# Swaps in a nanobody against a Campylobacterales acyltransferase

The starting design was a 124-residue nanobody (VHH) modelled against an acyltransferase from Campylobacterales, possibly a single domain of the enzyme.

Target: GYIIVKKRTYINNNFALTALRHKITIGENCFIGVNFQALNADFHGIRIKERSNYDAIKSTDIDIGDDCFIGNNVIILKGVKLGRGCVVAAGSVVTQSFEADSLIAGNPARLVRRIEQ

Starting design: QVQLVESGGGLVQAGGSLRLSCAASRRTLRYMDVAWFRQAPGKEREFVAKIDFVSESTTYGDSVKGRFTISRDNAEYLVYLQMDSLKPEDTAVYYCAADGPGSYGLGPSDFSYWGQGTQVTVSS

In silico complex, binder last:
């Protein structure tokens, strides 16, 4: 897999971007806090017989849109697409996709409100 | 790294008002939890006010409730502390601090980014 981080994006210390077979894309002009993690795969199977089988690992693109603001200690999981201008509260675990201009929070992250830009 | 800069400090007579401003080097305060702390000589750093981005709530220290107001100016990417009815005991260095969004703490250890401080002196 491969990782694309577009221009003017700032990612603070201690981040981990782990891409298997598919990609992780982070848009332009994003601000991302400390300890950010994005994992586009589960890195082992769920079924007992599959846990050592590297080929059974599921992977799906992660796409973070332009102008997103991501707080500290956020985790983004496989298949998540965030529209432009989303804000992710500190400590959130994002397991599903959200439209542009969404404030999201929690584990699992939920929509808090829309943001007027 | 995010750098915070306070402005608006100075000397004022008791009963007067001042407005402090806080800006960030990357215009990032709009989406952060922002707090003001103060420290008088020989005293511990004291919580003054916080504005939270996620909940949109404001919180004030007991000694400043009803006299101080924290607010955002999203168009200018600034956070203000309006200080009214100032007393000599409000004399201190005032610090802007930020973290989040979604931070719940009110202590100094709950904020990652700090300004250098601005002196406020209230004379009798």
């Amino acid at each position: 897999g491969y990782i694309i981080v577009k221009k003017r994006t700032y990612i603070n210390n201690n981040f981990a971007l782990t891409a298997l077979r598919h990609k992780i894309t982070i848009g332009e002009n994003c601000f991302i806090g400390v300890n950010f993690q994005a994992l586009n795969a589960d890195f082992h199977g769920i079924r007992i017989k599959e846990r050592s089988n590297y080929d059974a690992i599921k992977s799906t693109d992660i796409d973070i849109g332009d102008d997103c603001f991501i707080g500290n200690n956020v985790i983004i999981l496989k298949g998540v697409k965030l529209g432009r201008g989303c804000v992710v509260a500190a400590g959130s675990v994002v397991t599903q996709s959200f439209e542009a201009d969404s404030l999201i929070a929690g584990n699992p992250a939920r929509l808090v409100r829309r943001i007027e830009q | 790294q995010v750098q915070l800069v306070e402005s608006g400090g100075g000397l004022v007579q008791a009963g007067g008002s001042l407005r402090l401003s806080c800006a960030a080097s990357r215009r990032t305060l709009r989406y952060m939890d922002v707090a003001w702390f103060r420290q008088a000589p020989g005293k511990e750093r004291e919580f003054v006010a916080k504005i939270d981005f996620v909940s949109e709530s404001t919180t004030y220290g007991d000694s400043v409730k009803g006299r101080f107001t924290i607010s955002r100016d999203n168009a200018e990417y600034l956070v203000y502390l309006q200080m009214d009815s100032l007393k000599p005991e409000d004399t201190a260095v005032y610090y802007c601090a930020a973290d989040g969004p979604g931070s719940y703490g009110l202590g100094p250890s709950d904020f990652s980014y700090w300004g250098q401080g601005t002196q406020v002196t209230v004379s009798s």

Numbering is sequential along each chain rather than by antibody convention. All structures and outcomes were computed, and no binding was measured experimentally.

In CDR1, Thr28 and Met32 lay against target Phe31 and Phe69, while Tyr31 covered target Phe69 and Val87 and hydrogen-bonded to Gln117. Arg26 touched target Tyr10, Arg30 bonded to the target's Glu116 backbone, and framework Val2 met target Phe31.

In CDR2, Phe53 rested on target Val87 and Leu103. Target Arg113 bonded to the backbones of binder Phe53 and Val54 and formed a salt bridge with binder Glu56. In CDR3, Asp99 and Tyr113 hydrogen-bonded to target Asn72 and Asn12, respectively, and Pro101 sat against target Phe69 with a main-chain bond to Ala90.

Each round was built on and compared with the reference, the best design so far, initially this one.

## Round 1: P101V

The CDR3 swap P101V was expected to hurt badly. Proline had touched target Phe69 and bonded to Ala90, whereas valine yielded no reliable pose. Valine is also hydrophobic, so the loss may have reflected proline's ability to hold the loop in shape.

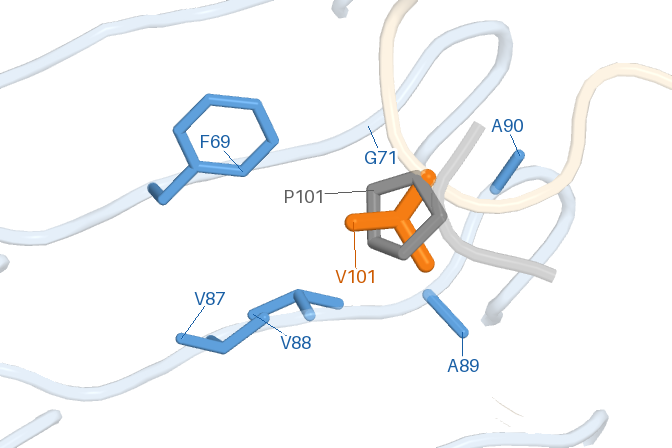
P101V near target Phe69 and Ala90, with the old side chain gray, the new one orange and target residues blue. Dashes in these pictures mark polar contacts in a single prediction; some don't hold up in repeat predictions, and the text doesn't count them.

## Round 2: Y31R

With Y31R in CDR1, the nanobody was expected to be a much weaker binder. No dependable placement emerged. Tyrosine's ring had covered target Phe69 and Val87, a nonpolar patch that probably suited a flexible, charged side chain poorly.

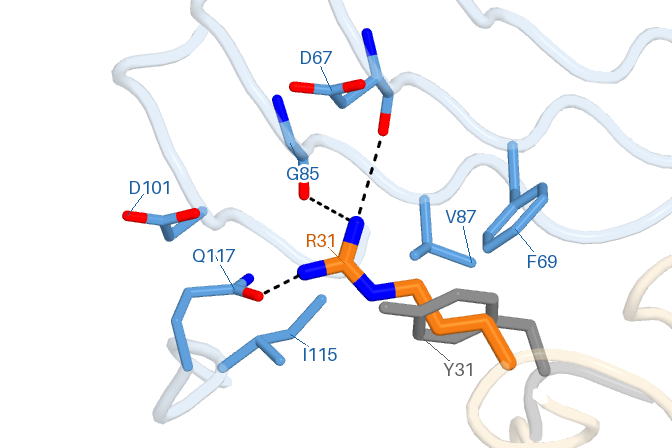
Y31R with target Phe69, Val87 and Gln117.

## Round 3: R26S, T28N, R30Q

Together, the CDR1 swaps R26S, T28N and R30Q were expected to hurt greatly. Asn28 still reached target Phe31 and Phe69, but the shorter Ser26 and Gln30 lost the arginines' contacts with target Tyr10 and Glu116. Binder Met32 also left target Phe31. No single swap could be blamed.

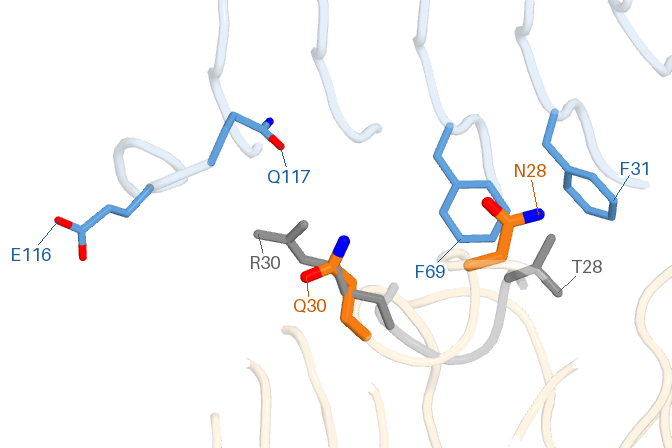
T28N and R30Q with target Phe31, Phe69, Glu116 and Gln117.

## Round 4: Y31D

Y31D was expected to give a far weaker binder. The model could not place it with confidence. Short, charged aspartate presumably could not replace a ring over target Phe69 and Val87, and would be costly to shield from water there.

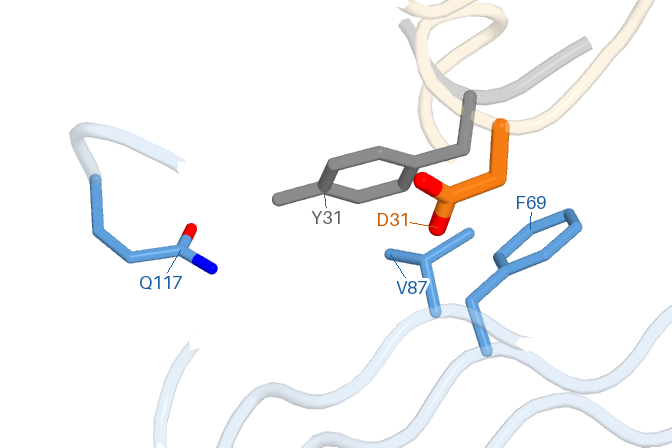
Y31D, laid onto the earlier design's pose, with target Phe69, Val87 and Gln117.

## Round 5: T28P, R30F, M32F

Combining T28P, R30F and M32F was expected to hurt severely. The original residues had engaged target Phe31, Phe69 and Glu116; their replacements left the pose uncertain. Proline may have distorted CDR1, or the added rings crowded it, but these effects were not separated.

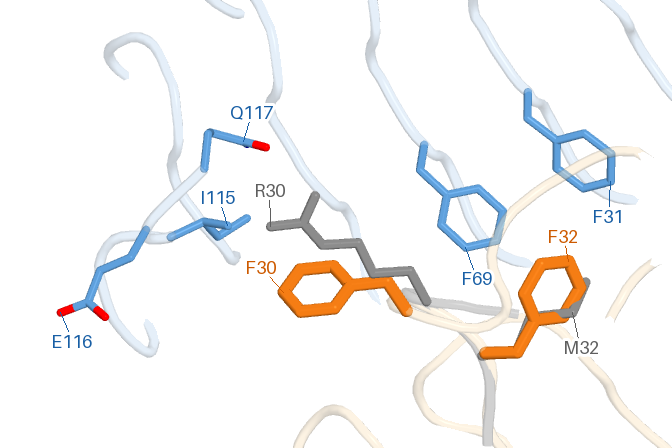
M32F and R30F with target Phe31, Phe69 and Glu116.

## Round 6: Y31L

A much weaker binder was expected from Y31L. Leucine kept target Phe69 but lost Val87 and Gln117. Binder Pro101 picked up Val87, yet Val2 left target Phe31 and Thr28 left both target phenylalanines. Hydrophobicity alone seemed insufficient at position 31, suggesting that a broad, flat ring mattered.

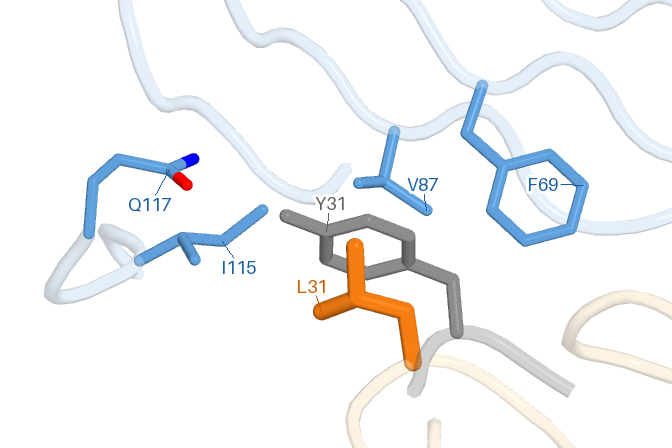
Y31L with target Phe69, Val87 and Gln117.

## Round 7: Y31E, F53Y, G100R

Y31E, F53Y and G100R, one in each CDR, were jointly expected to hurt heavily. No trustworthy pose remained. Losing the ring over target Phe69 and Val87 fitted the earlier results, although arginine might also have crowded the spot near target Asn72 that glycine had only grazed.

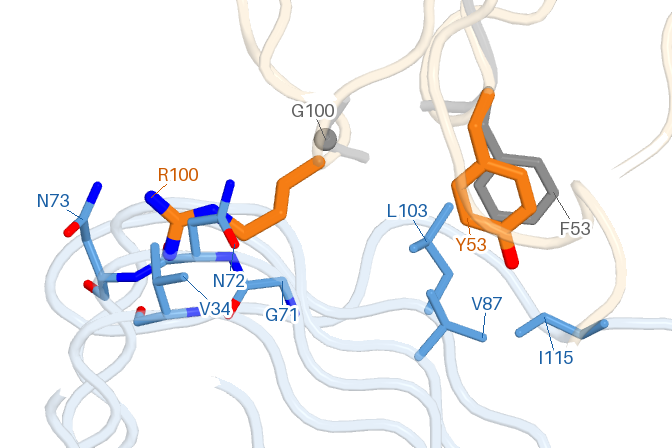
G100R and F53Y, laid onto the earlier design's pose, with target Gly71, Asn72, Val87 and Leu103.

## Round 8: Y31N

Y31N was expected to make a far weaker binder, without a settled pose. Asparagine can form hydrogen bonds, as tyrosine had with target Gln117, but lacks a ring to cover Phe69 and Val87. Its neutrality suggested that charge alone did not explain the losses at this position.

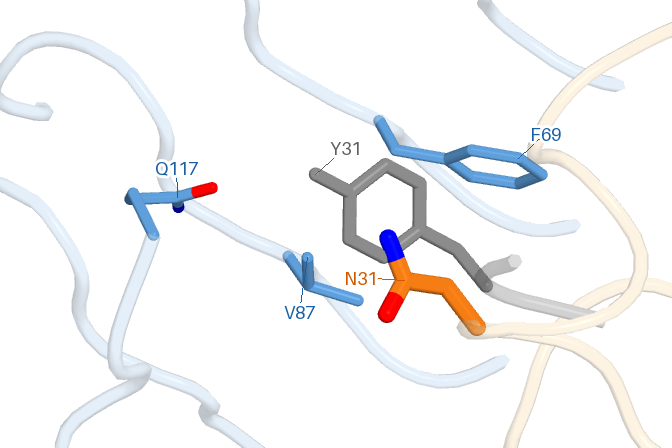
Y31N with target Phe69, Val87 and Gln117.

## Round 9: R26Y, G100E, G102I

The set R26Y, G100E and G102I was expected to hurt substantially, and its placement was unreliable. Arg26 had touched target Tyr10, while the CDR3 glycines had skimmed target Asn72, Ala89 and their neighbors. Larger side chains may have clashed there or restricted the loop, though none was tested alone.

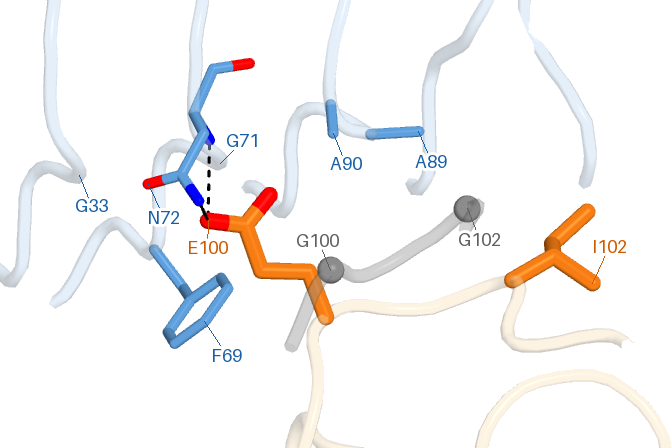
G100E and G102I with target Phe69, Asn72, Ala89 and Ala90.

## Round 10: Y113R

The CDR3 swap Y113R was expected to yield a weaker binder. Tyrosine's hydrogen bond to target Asn12 gave way to glancing contact. Binder Arg27 gained target Phe31, but Met32 lost it and Thr28 left both target phenylalanines, suggesting that the disturbance spread to CDR1.

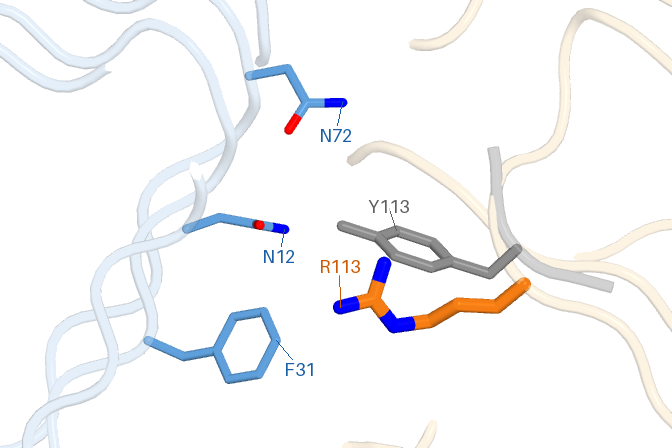
Binder Y113R with target Asn12, Phe31 and Asn72.

## Round 11: T28M, R30G, E56D

T28M, R30G and E56D were expected to hurt in combination. Met28 kept target Phe69, but neither it nor Met32 held target Phe31, and Gly30 lost target Glu116. Asp56, probably too short, lost the salt bridge to target Arg113, and Val54's bond to that arginine also disappeared. The starting design remained the reference.

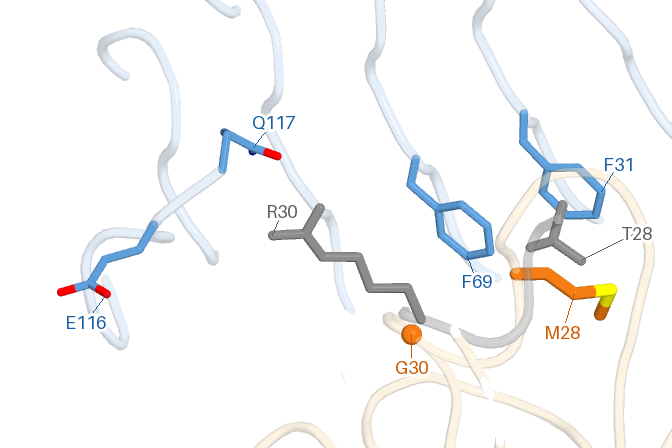
T28M and R30G with target Phe31, Phe69 and Glu116.

## Round 12: T28I

T28I was expected to help, and it became the reference. Isoleucine retained target Phe31 and Phe69. It keeps threonine's branching but lacks the hydroxyl, which plausibly suited those rings better. Binder Arg26 gained a hydrogen bond to target Asn29, Arg30 touched Gln117, and Tyr113 met target Phe31 as Met32 left it.

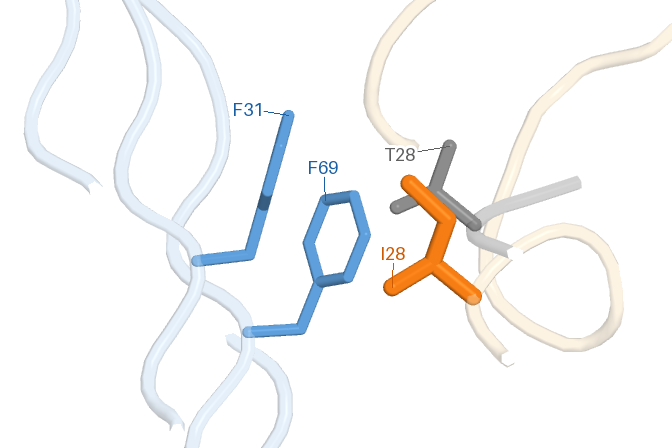
T28I with target Phe31 and Phe69.

## Round 13: F53Y

F53Y in CDR2 was expected to make little difference and was not kept. Tyrosine preserved the contacts with target Val87, Leu103 and Arg113, so its hydroxyl appeared to be tolerated. Elsewhere, binder Arg26 lost its bond to target Asn29.

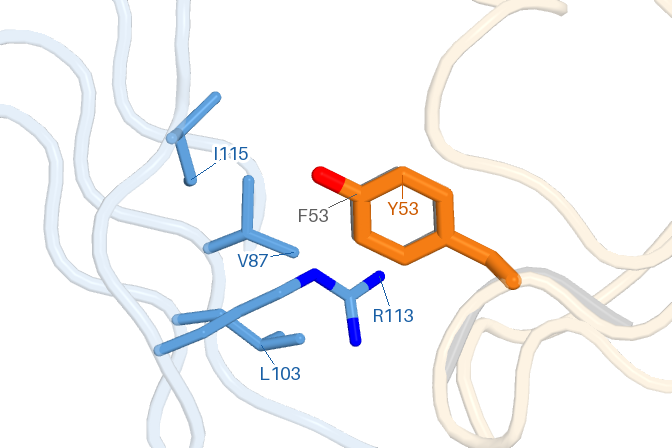
F53Y with target Val87, Leu103 and Arg113.

## Round 14: S112E

With S112E in CDR3, expected binding was essentially unchanged, and the reference stood. Glutamate hydrogen-bonded to target Asn12, where serine had made no lasting contact. The new bond may merely have offset interactions with water.

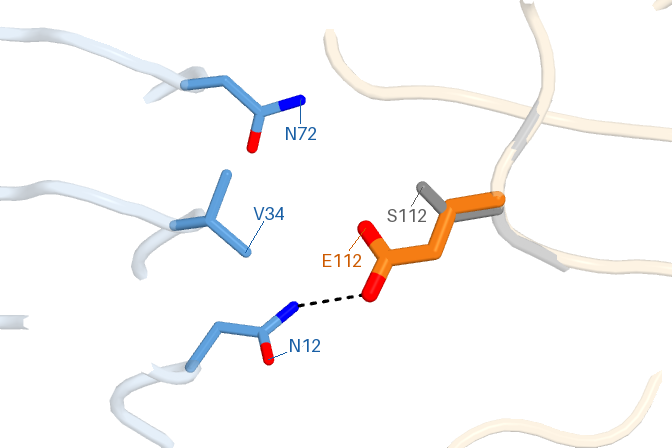
S112E with target Asn12, Val34 and Asn72.

## Round 15: P101G

P101G was expected to produce a much weaker binder. Glycine's backbone bonded to target Asn72, but proline's contacts with Phe69, Val87 and Ala90 vanished. Binder Met32 regained target Phe31, while Arg26 and Arg30 lost Asn29 and Gln117. As with valine, losing proline's rigid ring probably unsettled the loop.

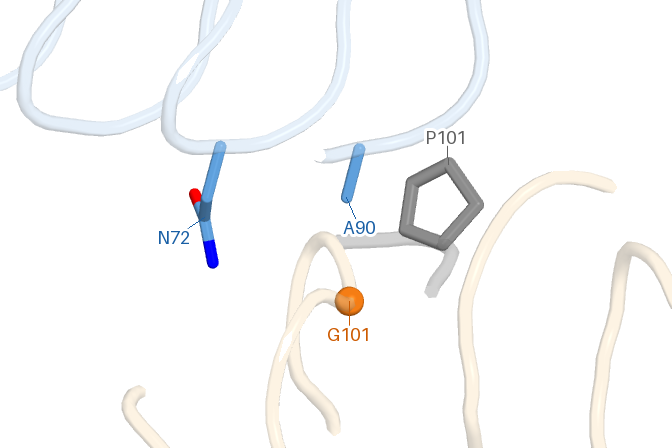
P101G with target Asn72 and Ala90, the old binder laid onto the new pose.

## Round 16: Y104G

A stronger binder was expected from Y104G in CDR3, and it became the reference, retaining Ile28. Neither tyrosine nor glycine steadily touched the target. Binder Arg30 lost target Gln117 and Tyr113 lost target Phe31, so the contacts did not explain the gain.

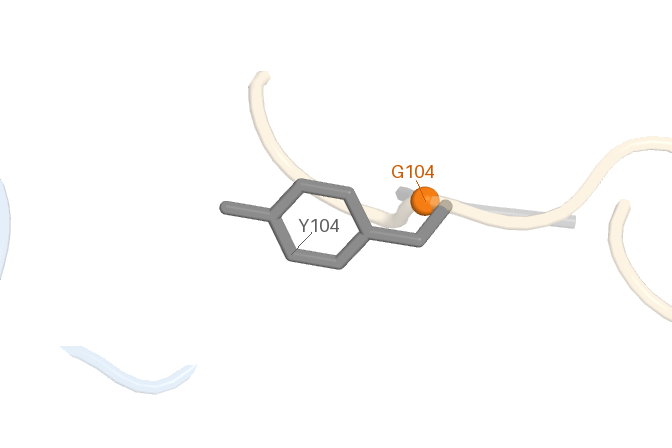
Y104G, with no target residue close enough to be drawn.

## Round 17: Y31F, F53Y, G100T

Y31F, F53Y and G100T together were expected to help, and all were carried forward. Binder Phe31 still covered target Phe69 and Val87 without the Gln117 bond. Tyr53 kept its predecessor's contacts, though Pro101 left target Val87.

Where glycine had only brushed target Phe69, Thr100 nestled against Phe69, Gly71 and Asn72, hydrogen-bonding to Asn72's backbone and side chain. Its small size and hydroxyl made it a plausible source of the gain, but it was never isolated.

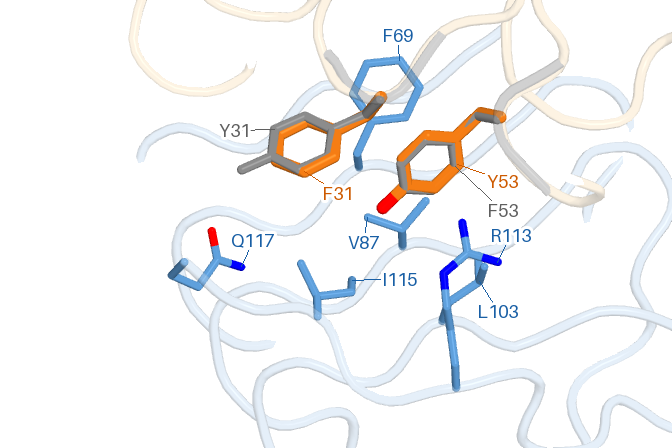
F53Y and Y31F with target Phe69, Val87, Leu103 and Arg113.

## Round 18: F31Y, E56D, Y113N

The variant carrying F31Y, E56D and Y113N was expected to be a weaker binder and was set aside. Tyr31 restored the bond to target Gln117, and Gln1's backbone bonded to target Tyr10. However, the shorter Asp56 and Asn113 lost target Arg113 and Asn12, respectively, which together probably outweighed those additions.

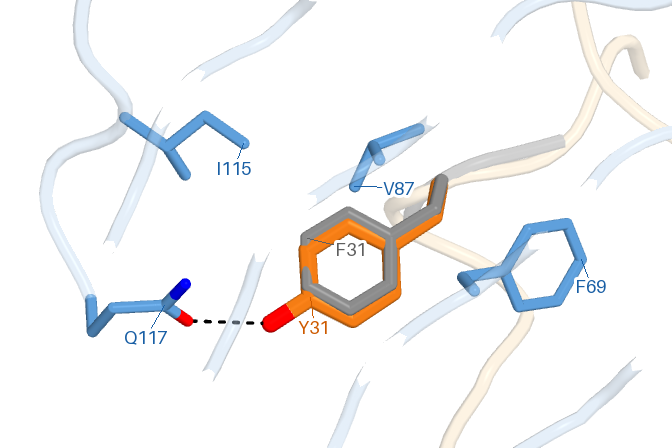
Binder F31Y with target Phe69, Val87 and Gln117.

## The final design and the target's preferences

The best design came from round 17 and carried T28I, Y31F, F53Y, G100T and Y104G. It had a confidently modelled interface and was expected to be a much stronger binder than the starting design.

Final design: QVQLVESGGGLVQAGGSLRLSCAASRRILRFMDVAWFRQAPGKEREFVAKIDYVSESTTYGDSVKGRFTISRDNAEYLVYLQMDSLKPEDTAVYYCAADTPGSGGLGPSDFSYWGQGTQVTVSS

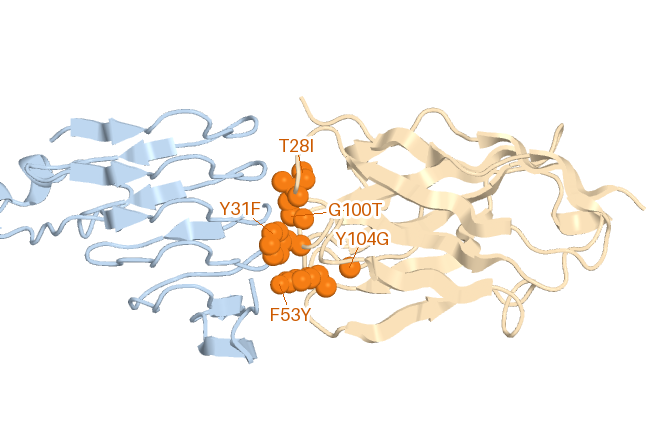
The final complex, with the target pale blue, the binder pale orange and side chains that differ from the start as orange spheres.

The predictions favored covering the target's nonpolar surface at Phe31, Phe69, Val87 and Leu103. In the binder, that meant isoleucine at 28, phenylalanine or tyrosine at 31 and 53, and proline at 101, bonded to target Ala90. Glycine was preferred to tyrosine at 104, for unclear reasons.

Around that surface, the favored design anchored binder Asp99 and Thr100 on target Asn72, Tyr113 on Asn12, Glu56 on Arg113 and Arg30 on Glu116. Support for positions 30, 56 and 100 came only from combined swaps, and an extra hydrogen bond did not guarantee a gain.

The predictions argued most clearly against a nonaromatic residue at binder position 31, valine or glycine at 101, and arginine at 113. More tentatively, they disfavored shortening Arg30 or Glu56 and placing long, charged side chains at 100.